The target was a HEAT repeat domain-containing protein from a Chloroflexota bacterium.

Target sequence (residues cited without a prefix): MASSEDKMIDFHISRLKDRQAEVLLRTIEELLKFGAKAERALPALEAVYKSATDPNVKEAAHRAGRTIFFASKNGNEGAV

Starting antibody Fv (heavy and light chains prefixed H: and L:, each numbered sequentially): VH: EVQLVESGGGLVQPGGSLRLSCAASGYTFTDYYMNWVRQAPGKGLEWVGWIDPETGEPTYAADFKRRFTFSLDTSKSTAYLQMNSLRAEDTAVYYCAKNLSELPILNDAFAVWGQGTLVTVSS VL: DIQLTQSPSSLSASVGDRVTITCSASQDIEFDLNWYQQKPGKAPKVLIYFVNLLQSGVPSRFSGSGSGTDFTLTISSLQPEDFATYYCQQTIGTPYTFGQGTKVEIK

This is the structural model for those sequences.
Amino acid sequence: MASSEDKMIDFHISRLKDRQAEVLLRTIEELLKFGAKAERALPALEAVYKSATDPNVKEAAHRAGRTIFFASKNGNEGAV
Amino acid sequence: EVQLVESGGGLVQPGGSLRLSCAASGYTFTDYYMNWVRQAPGKGLEWVGWIDPETGEPTYAADFKRRFTFSLDTSKSTAYLQMNSLRAEDTAVYYCAKNLSELPILNDAFAVWGQGTLVTVSS
Amino acid sequence: DIQLTQSPSSLSASVGDRVTITCSASQDIEFDLNWYQQKPGKAPKVLIYFVNLLQSGVPSRFSGSGSGTDFTLTISSLQPEDFATYYCQQTIGTPYTFGQGTKVEIK
């Protein structure tokens, strides 16, 4: 079932295709606020990591990916 | 099955050079950084650096960046470690290792290691 | 560079003992702490990544805990195959660094 939260996560995932470093950094920051719930953003974050030329964007994508993954594995309720 | 196989170790004189190979199989070579780690006899583990096999961009731990060079042959799924100006303290088993996850961004732990190849630098 | 200091450097224990190994980082490494086991003549084997996540195939008697600068590997009931050297590793930033190792020996 799609939720408002799921739609918001999908919106941020779509913004990970932007070319501007400032947009990417803000989008990554917003995805981090969802924690484990943003697990499905991981492939898009990896695409940013691989394609980014700005080292701050590359680092932010890497850190966000590991943080979201860690949260998804350490939640009190299992993913469905 | 994911496998890493190092080769090219041996005995070399101080000041000499040696090239190690790491042949990878069972996964998409360009998706994962290739790490080099060494271990002197009876000692702990020391990270030498990594190479990004997609771009060829290396990162070295500071002690190695002047004497060691990473390179690749992506058509052979093989990474190379060129060691120059070798010293007695470079005597070690050299390992290559790759990270755990299909999505490298997620986990930098080294899940797959080769068997290691011994380099002995002896005067 | 981030220094990792393990304690103790070595220990002797009996089968069935609870074993605790600590790893202290010189700066905050959040949760980017991994544990490896190495037996003589063999390559290291990852046991735990991200502090407390067991690698597939690793027995549940291994567990990890900690955050920030202080981390612990625990073996709840030591088995004969657990006599090895254990290393912590940080991967928050390059250069990646390892602890000096903790050798677990049979008593």
């Amino acid at each position: 079932m799609a939720s408002s939260e799921d739609k918001m996560i999908d919106f941020h995932i779509s913004r990970l295709k932007d070319r501007q470093a400032e947009v990417l950094l803000r989008t990554i920051e917003e995805l981090l606020k969802f924690g484990a719930k943003a697990e499905r953003a991981l492939p898009a974050l990896e695409a940013v990591y691989k394609s980014a030329t700005d080292p701050n964007v590359k680092e932010a994508a890497h850190r966000a990916g590991r943080t979201i993954f860690f949260a998804s594995k350490n939640g009190n309720e299992g993913a469905v | 099955e994911v496998q890493l196989v190092e080769s090219g170790g041996g005995l070399v004189q101080p000041g000499g050079s040696l090239r190690l190979s790491c042949a990878a199989s069972g996964y998409t070579f360009t998706d994962y950084y290739m790490n080099w780690v060494r271990q002197a006899p009876g000692k702990g583990l020391e990270w030498v650096g990594w190479i990004d096999p997609e771009t060829g961009e290396p990162t070295y731990a500071a002690d190695f960046k002047r004497r060691f060079t990473f390179s690749l042959d992506t058509s052979k799924s093989t990474a190379y470690l060129q060691m120059n100006s070798l010293r007695a303290e470079d005597t070690a088993v050299y390992y290559c290792a790759k990270n755990l996850s299909e999505l490298p961004i997620l986990n930098d732990a080294f899940a797959v290691w080769g068997q290691g190849t011994l380099v002995t630098v002896s005067s | 560079d981030i220094q990792l200091t393990q304690s103790p450097s070595s220990l002797s224990a009996s089968v069935g003992d609870r074993v605790t190994i600590t790893c202290s980082a010189s700066q905050d490494i959040e949760f980017d702490l991994n544990w490896y086991q190495q037996k003589p003549g063999k390559a290291p084997k990852v046991l735990i990544y991200f502090v407390n996540l067991l690698q597939s195939g690793v027995p549940s008697r291994f567990s990890g805990s900690g955050s920030g600068t202080d981390f612990t590997l625990t073996i709840s009931s030591l088995q004969p195959e657990d006599f090895a050297t254990y290393y912590c590793q940080q991967t928050i930033g390059t250069p990646y660094t390892f602890g000096q190792g903790t050798k677990v020996e049979i008593k």

Every structure and binding outcome described here was predicted by computation, and none was measured.

## Mutant 1: L:F31Y

The first mutation considered was L:F31Y, in CDR-L1, which lowered predicted affinity relative to the parent sequence. L:Phe31 had packed against Arg66, Thr67 and Phe70 on a target helix. Tyrosine added only a hydroxyl, which may have been costly to bury there, but the mutant could not be placed reliably on the target.

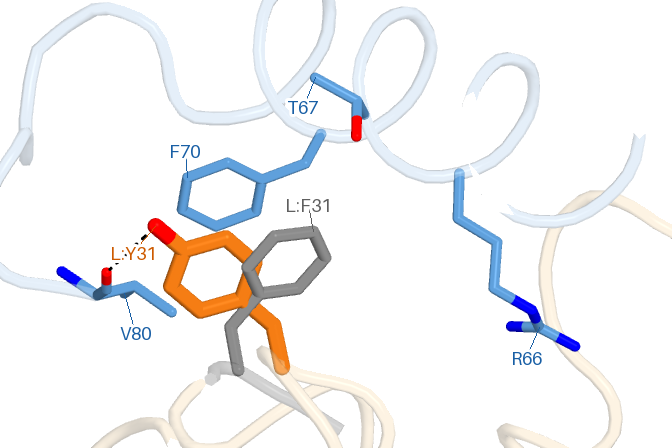
L:F31Y beside Arg66, Thr67 and Phe70, with the old side chain in gray, the new one in orange and target residues in blue. Only one of the repeated predictions is pictured each time, with dashes for its possible hydrogen bonds; some don't hold up in repeat predictions, and the text doesn't count them.

## Mutant 2: L:Y49H

The light-chain framework was changed by L:Y49H, and the outcome was a decline in predicted binding. L:Tyr49 had only grazed Phe69, and the smaller, more polar histidine yielded no dependable model of the complex. So slight an original contact did not readily explain the loss.

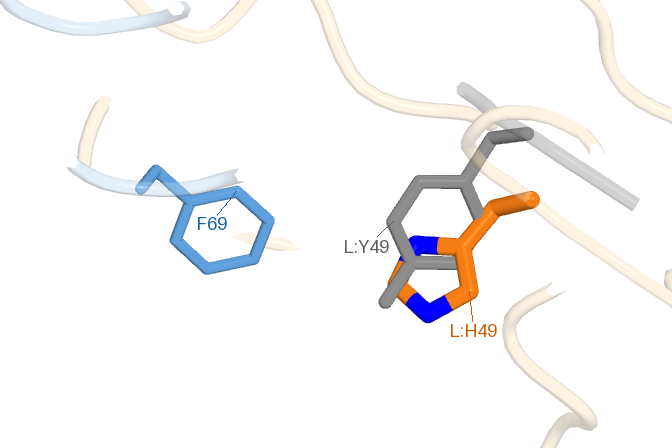
L:Y49H with Phe69 of the target.

## Mutant 3: H:I105L

According to the predictions, the H:I105L mutant probably bound less strongly. In CDR-H3, H:Ile105 had nestled among the helical residues Leu45, Glu46, Tyr49, Ala61 and His62, whereas leucine gave no well-defined binding mode. Since the two side chains share their size and hydrophobic character but branch differently, this site appeared to select for shape.

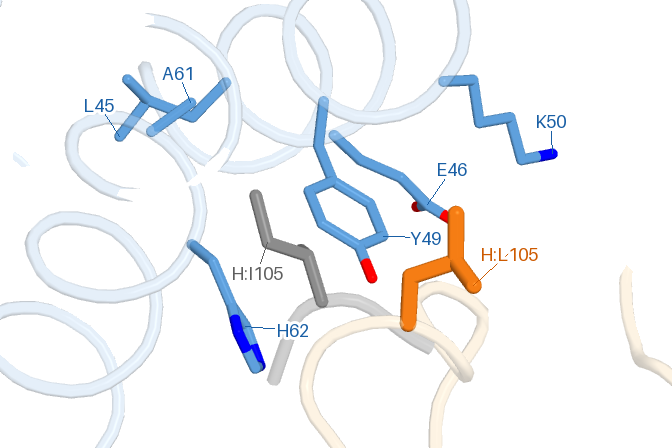
H:I105L among target residues Leu45, Glu46, Tyr49, Ala61 and His62.

## Mutant 4: H:P104R

For H:P104R, in CDR-H3, the model indicated greatly improved binding. Proline had scarcely reached Glu46, while arginine formed a backbone hydrogen bond to it and packed against both Glu46 and Tyr49 of the target. His62 gained a backbone hydrogen bond from H:Ile105 and packing from H:Asn107, but lost its bond to H:Asp108. The contacts of H:Leu106 with Leu42 and L:Phe31 with Thr67 also disappeared.

Replacing proline frees a backbone amide and relaxes the chain, which may have let the loop settle better despite the like charge of nearby Lys50. This mutant became the parent sequence.

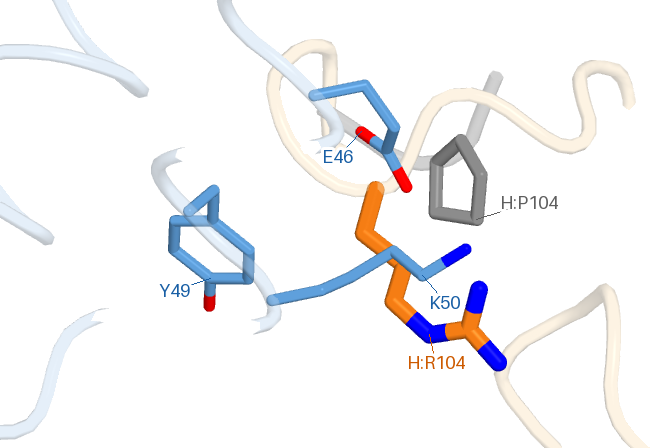
H:P104R with target residues Glu46, Tyr49 and Lys50.

## Mutant 5: H:L106F/H:N107D/L:Y49D

The H:L106F/H:N107D/L:Y49D mutant was predicted to be a far weaker binder than the parent sequence. Previously, H:Leu106 had rested on Arg66 and Phe69, H:Asn107 on His62, and L:Tyr49 on Phe69. No trustworthy complex emerged afterwards. Extra bulk and two new carboxylates may have suited this partly aromatic surface poorly, although their effects could not be separated.

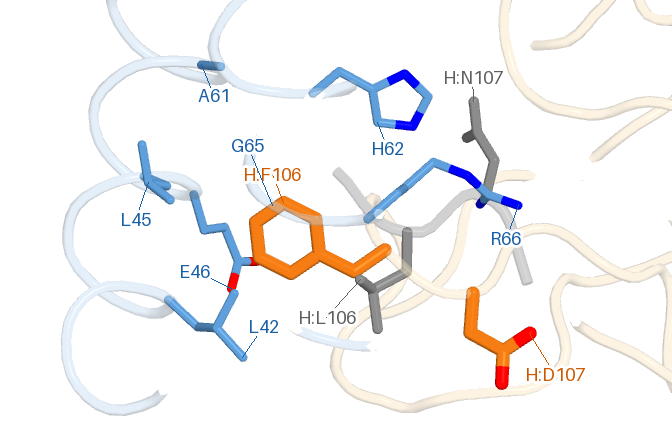
H:L106F/H:N107D with target residues including Leu42, His62, Gly65 and Arg66.

## Mutant 6: L:I92D

With L:I92D, in CDR-L3, computed affinity was neither appreciably raised nor lowered. Isoleucine had merely brushed Arg66, whereas aspartate formed salt bridges with Arg63 and Arg66. L:Glu30 also gained a bridge to Arg63, and L:Phe31 and L:Asp32 gained packing on Thr67 and Arg66, respectively. The cost of stripping water from charged groups may have offset these additions, and the mutation was not retained.

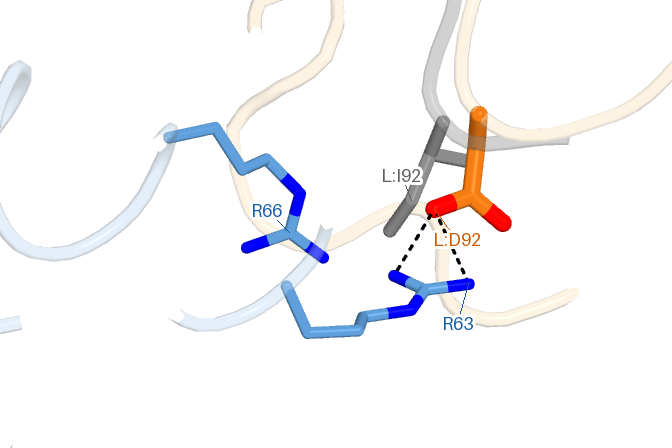
L:I92D with Arg63 and Arg66.

## Mutant 7: L:F31W

CDR-L1 received L:F31W, and modelled binding declined. Tryptophan lay against Arg66 and Phe70 as phenylalanine had, while L:Glu30 gained a salt bridge to Arg63 and L:Asp32 gained packing on Arg66. These contacts did not account for the decline, although the tyrosine and tryptophan results together suggested a preference for a compact, wholly nonpolar ring.

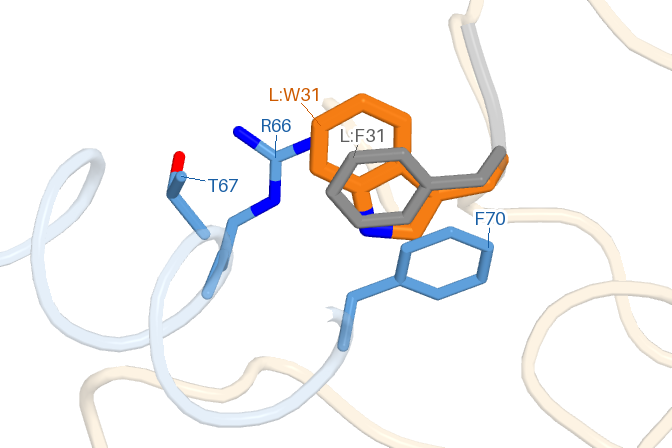
L:F31W with Arg66, Thr67 and Phe70.

## Mutant 8: H:E102R/H:I105Y/H:L106Q

The CDR-H3 mutant H:E102R/H:I105Y/H:L106Q was expected to bind much less strongly. H:Glu102 had made only marginal contact with Glu46, but H:Ile105 had packed on Leu45, Glu46, Tyr49, His62 and Gly65, and H:Leu106 on Arg66 and Phe69. The mutant's position on the target was uncertain. Exchanging two central aliphatic residues for a bulky phenol and a polar amide was a plausible cause, though no mutation was isolated.

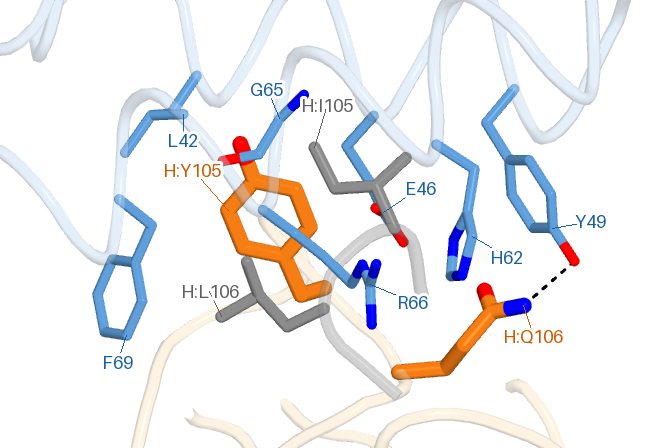
H:I105Y/H:L106Q with target residues including Glu46, Tyr49, His62, Arg66 and Phe69.

## Mutant 9: H:L103K/H:L106D/L:F31Y

Modelling of H:L103K/H:L106D/L:F31Y pointed to severely impaired binding. In the parent sequence, H:Leu103 had covered Leu42 and Glu46, H:Leu106 Arg66 and Phe69, and L:Phe31 Arg66 and Phe70. The mutant docked differently: H:Lys103 had no consistent partner, H:Asp106 formed a salt bridge with Lys7, and L:Tyr31 packed on Ser4 and Met8, with a backbone hydrogen bond to Ser4. The shift suggested that the three more polar residues, taken together, no longer matched the original site.

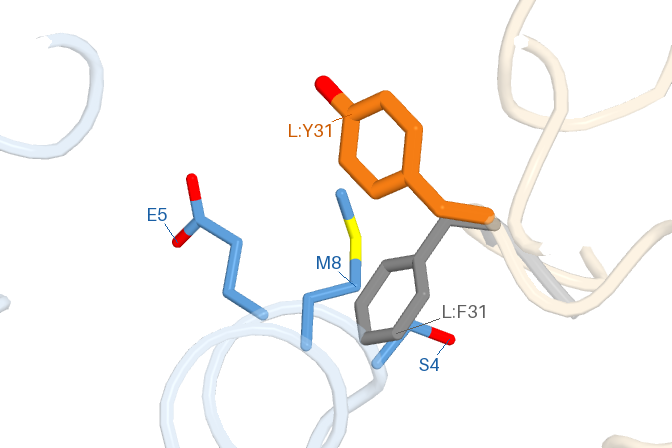
L:F31Y with Ser4, Glu5 and Met8, the previous binder being superimposed on the new pose.

## Mutant 10: L:F50M

The CDR-L2 mutant L:F50M was essentially no different from the parent sequence in predicted binding. Methionine preserved the packing on Phe69 and Phe70, although H:Asn107 lost its packing on His62 and L:Tyr49 its packing on Phe69. A flexible hydrophobic chain thus seemed able to stand in for the ring. The parent sequence was kept.

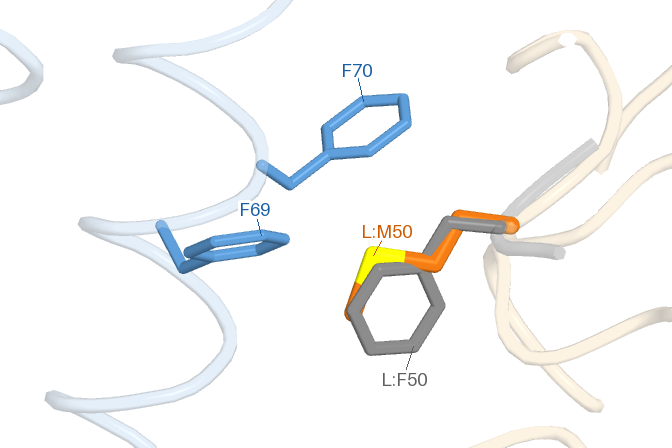
L:F50M with Phe69 and Phe70.

## Mutant 11: H:N107M

Next considered was H:N107M, in CDR-H3, which raised predicted affinity relative to the parent sequence. Asparagine had packed only on His62, whereas methionine also reached the target's Tyr49. L:Glu30 gained a salt bridge with Arg63, and H:Ile105 lost its backbone hydrogen bond to His62. The longer, nonpolar side chain probably covered the two rings better, and the mutation was carried forward alongside H:P104R.

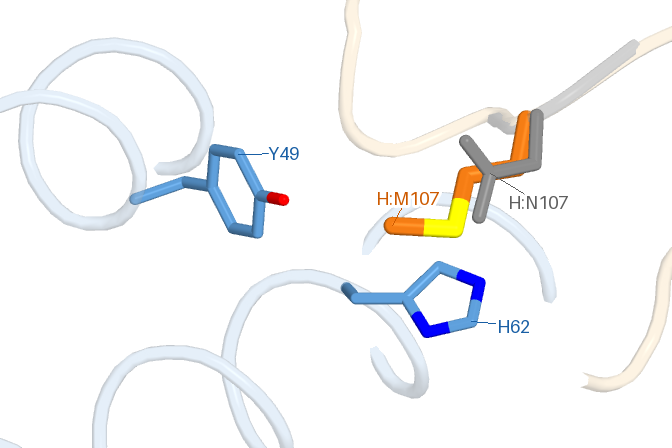
H:N107M with target residues Tyr49 and His62.

## Mutant 12: H:S101H/H:M107N/L:T91V

CDR-H3 and CDR-L3 were changed together by H:S101H/H:M107N/L:T91V, and the computed outcome was a decline in binding. H:His101 packed on Phe69, where serine had made no lasting contact. H:Asn107 traded methionine's packing on Tyr49 and His62 for a hydrogen bond to His62, and L:Val91, like the threonine before it, had no stable target partner. Losing the methionine may have contributed, given its earlier benefit.

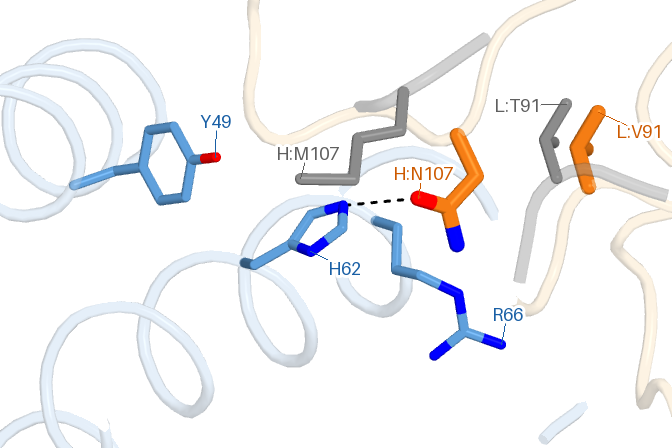
H:M107N/L:T91V with target residues Tyr49, His62 and Arg66.

## Mutant 13: H:P58T

The H:P58T mutant probably bound about as strongly as the parent sequence, judging from the model. Neither proline nor threonine at this CDR-H2 position engaged the target persistently, which was consistent with a neutral result. The mutation was not adopted.

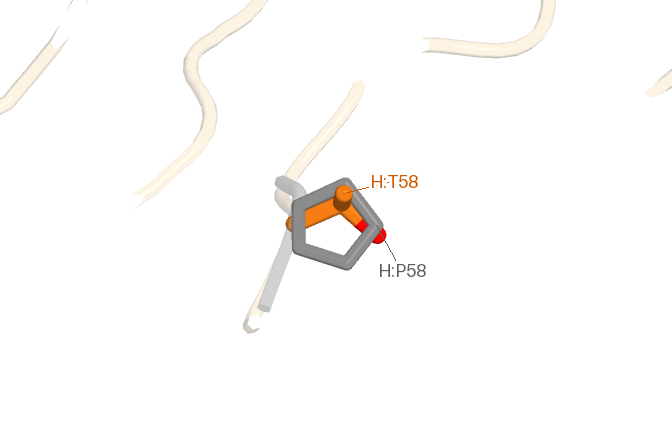
H:P58T, with no target residue near enough to be drawn.

## Mutant 14: H:I105V/L:F31R/L:N52W

The prediction for H:I105V/L:F31R/L:N52W was greatly impaired binding. The shorter H:Val105 made backbone hydrogen bonds to Glu46 and His62 but no longer packed on Leu45, His62 or Gly65. L:Arg31 kept Phe70 while losing Arg66 and Thr67, and in CDR-L2, L:Trp52 replaced a hydrogen bond to Asn74 with packing on Phe70 and Asn74.

Elsewhere, H:Leu106 gained contact with Gly65, but H:Tyr33 lost its hydrogen bond to the target's Tyr49 and L:Phe50 its packing on Phe70. An underfilled site around H:Val105 and repulsion between L:Arg31 and Arg66 were both possible causes.

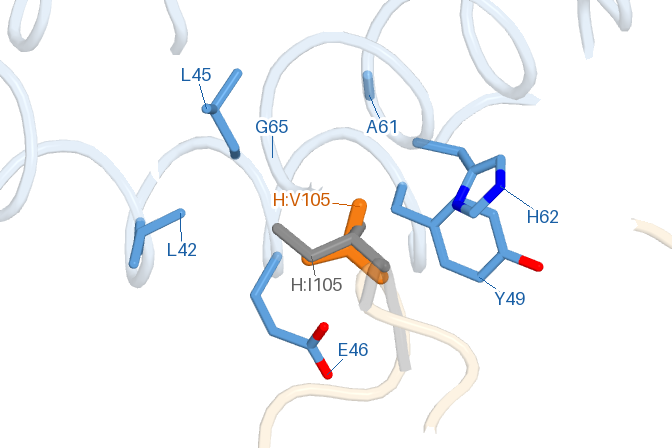
H:I105V with target residues including Leu45, Glu46, Tyr49, His62 and Gly65.

## Mutant 15: L:D32N

The CDR-L1 mutant L:D32N was computed to be a much weaker binder than the parent sequence. L:Asp32 had packed against Arg66 and formed a salt bridge with it, whereas the neutral asparagine made only glancing contact. H:Ile105 regained its backbone hydrogen bond to His62. As side-chain size hardly changed, the charge seemed important for holding Arg66 in this sequence context.

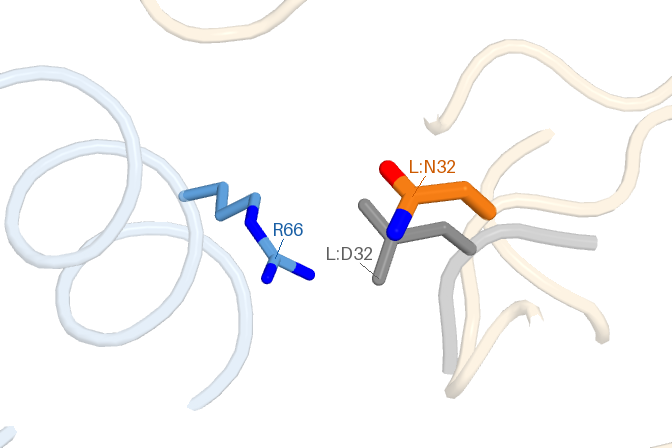
L:D32N with Arg66.

## Mutant 16: H:M107N/L:D32N/L:T91V

With H:M107N/L:D32N/L:T91V, predicted affinity was raised relative to the parent sequence. Arg66 lost its salt bridges to L:Asp32 and L:Glu30, and the packing of H:Met107 on Tyr49 and His62 was gone. Instead, L:Asn32 packed on Arg66 and hydrogen-bonded to it, while H:Leu106, H:Asn107 and the previously unengaged position of L:Val91 all made backbone hydrogen bonds with that arginine. H:Ile105 added packing on Leu42 and a backbone hydrogen bond to His62.

Each of these mutations had appeared in a mutant with weaker predicted binding, so the gain seemed cooperative, with three loops forming a hydrogen-bond network in place of the ion pairs. All three mutations were retained.

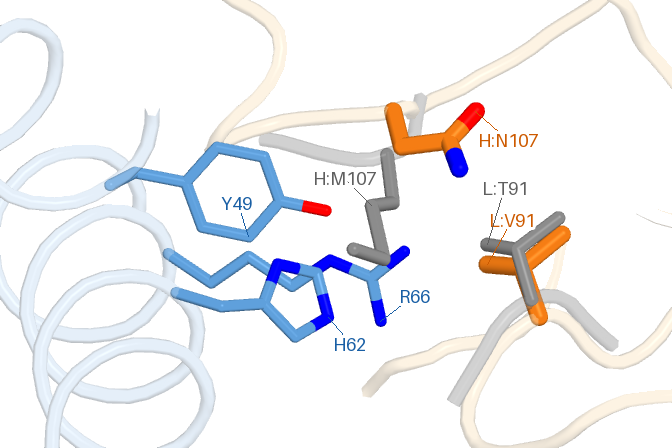
H:M107N/L:T91V shown beside target residues Tyr49, His62 and Arg66.

## The resulting design

Mutant 16 was the best design overall and was predicted to bind far better than the starting antibody. Because H:Asn107 had been restored, its net mutations were H:P104R/L:D32N/L:T91V.

Final sequence: VH: EVQLVESGGGLVQPGGSLRLSCAASGYTFTDYYMNWVRQAPGKGLEWVGWIDPETGEPTYAADFKRRFTFSLDTSKSTAYLQMNSLRAEDTAVYYCAKNLSELRILNDAFAVWGQGTLVTVSS VL: DIQLTQSPSSLSASVGDRVTITCSASQDIEFNLNWYQQKPGKAPKVLIYFVNLLQSGVPSRFSGSGSGTDFTLTISSLQPEDFATYYCQQVIGTPYTFGQGTKVEIK

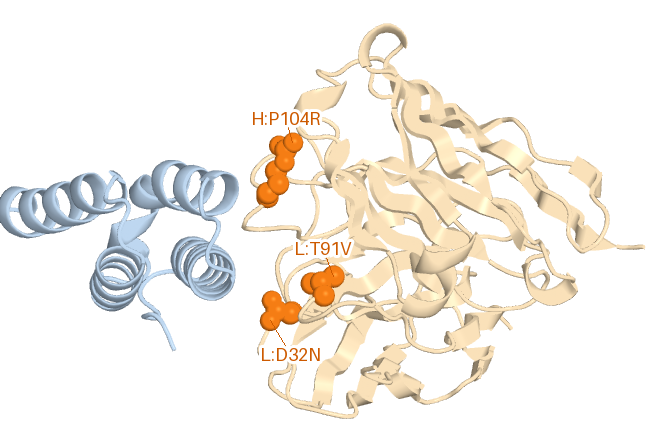
The whole final complex, with the target in pale blue, the binder in pale orange and side chains differing from the start as orange spheres.

The predictions favored a binder that laid CDR-H3 across the target's helices. Isoleucine was preferred at H:105, among Leu42, Leu45, Glu46, Tyr49, His62 and Gly65, and arginine over proline at H:104, where the backbone bonded to Glu46. H:Leu103 and H:Leu106 supplied flanking packing, although neither was varied alone. Phe69 and Phe70 called for aromatic or hydrophobic partners: phenylalanine at L:31, tyrosine at L:49, and phenylalanine or methionine at L:50.

Arg66 was best served by L:Asn32 in combination with H:Asn107 and L:Val91, and otherwise by aspartate at L:32. Polar pairs completed the modelled interface: H:Glu54 with Lys50, L:Glu30 with Arg63, and L:Asn52 with Asn74.

The predictions disfavored even conservative replacements of H:Ile105 or L:Phe31, combinations that put charged or polar residues in place of the CDR-H3 leucines, and neutralizing L:Asp32 alone. Additional salt bridges from L:92 brought no evident advantage, so the target appeared to reward close fit and coordinated hydrogen bonding more than added charge.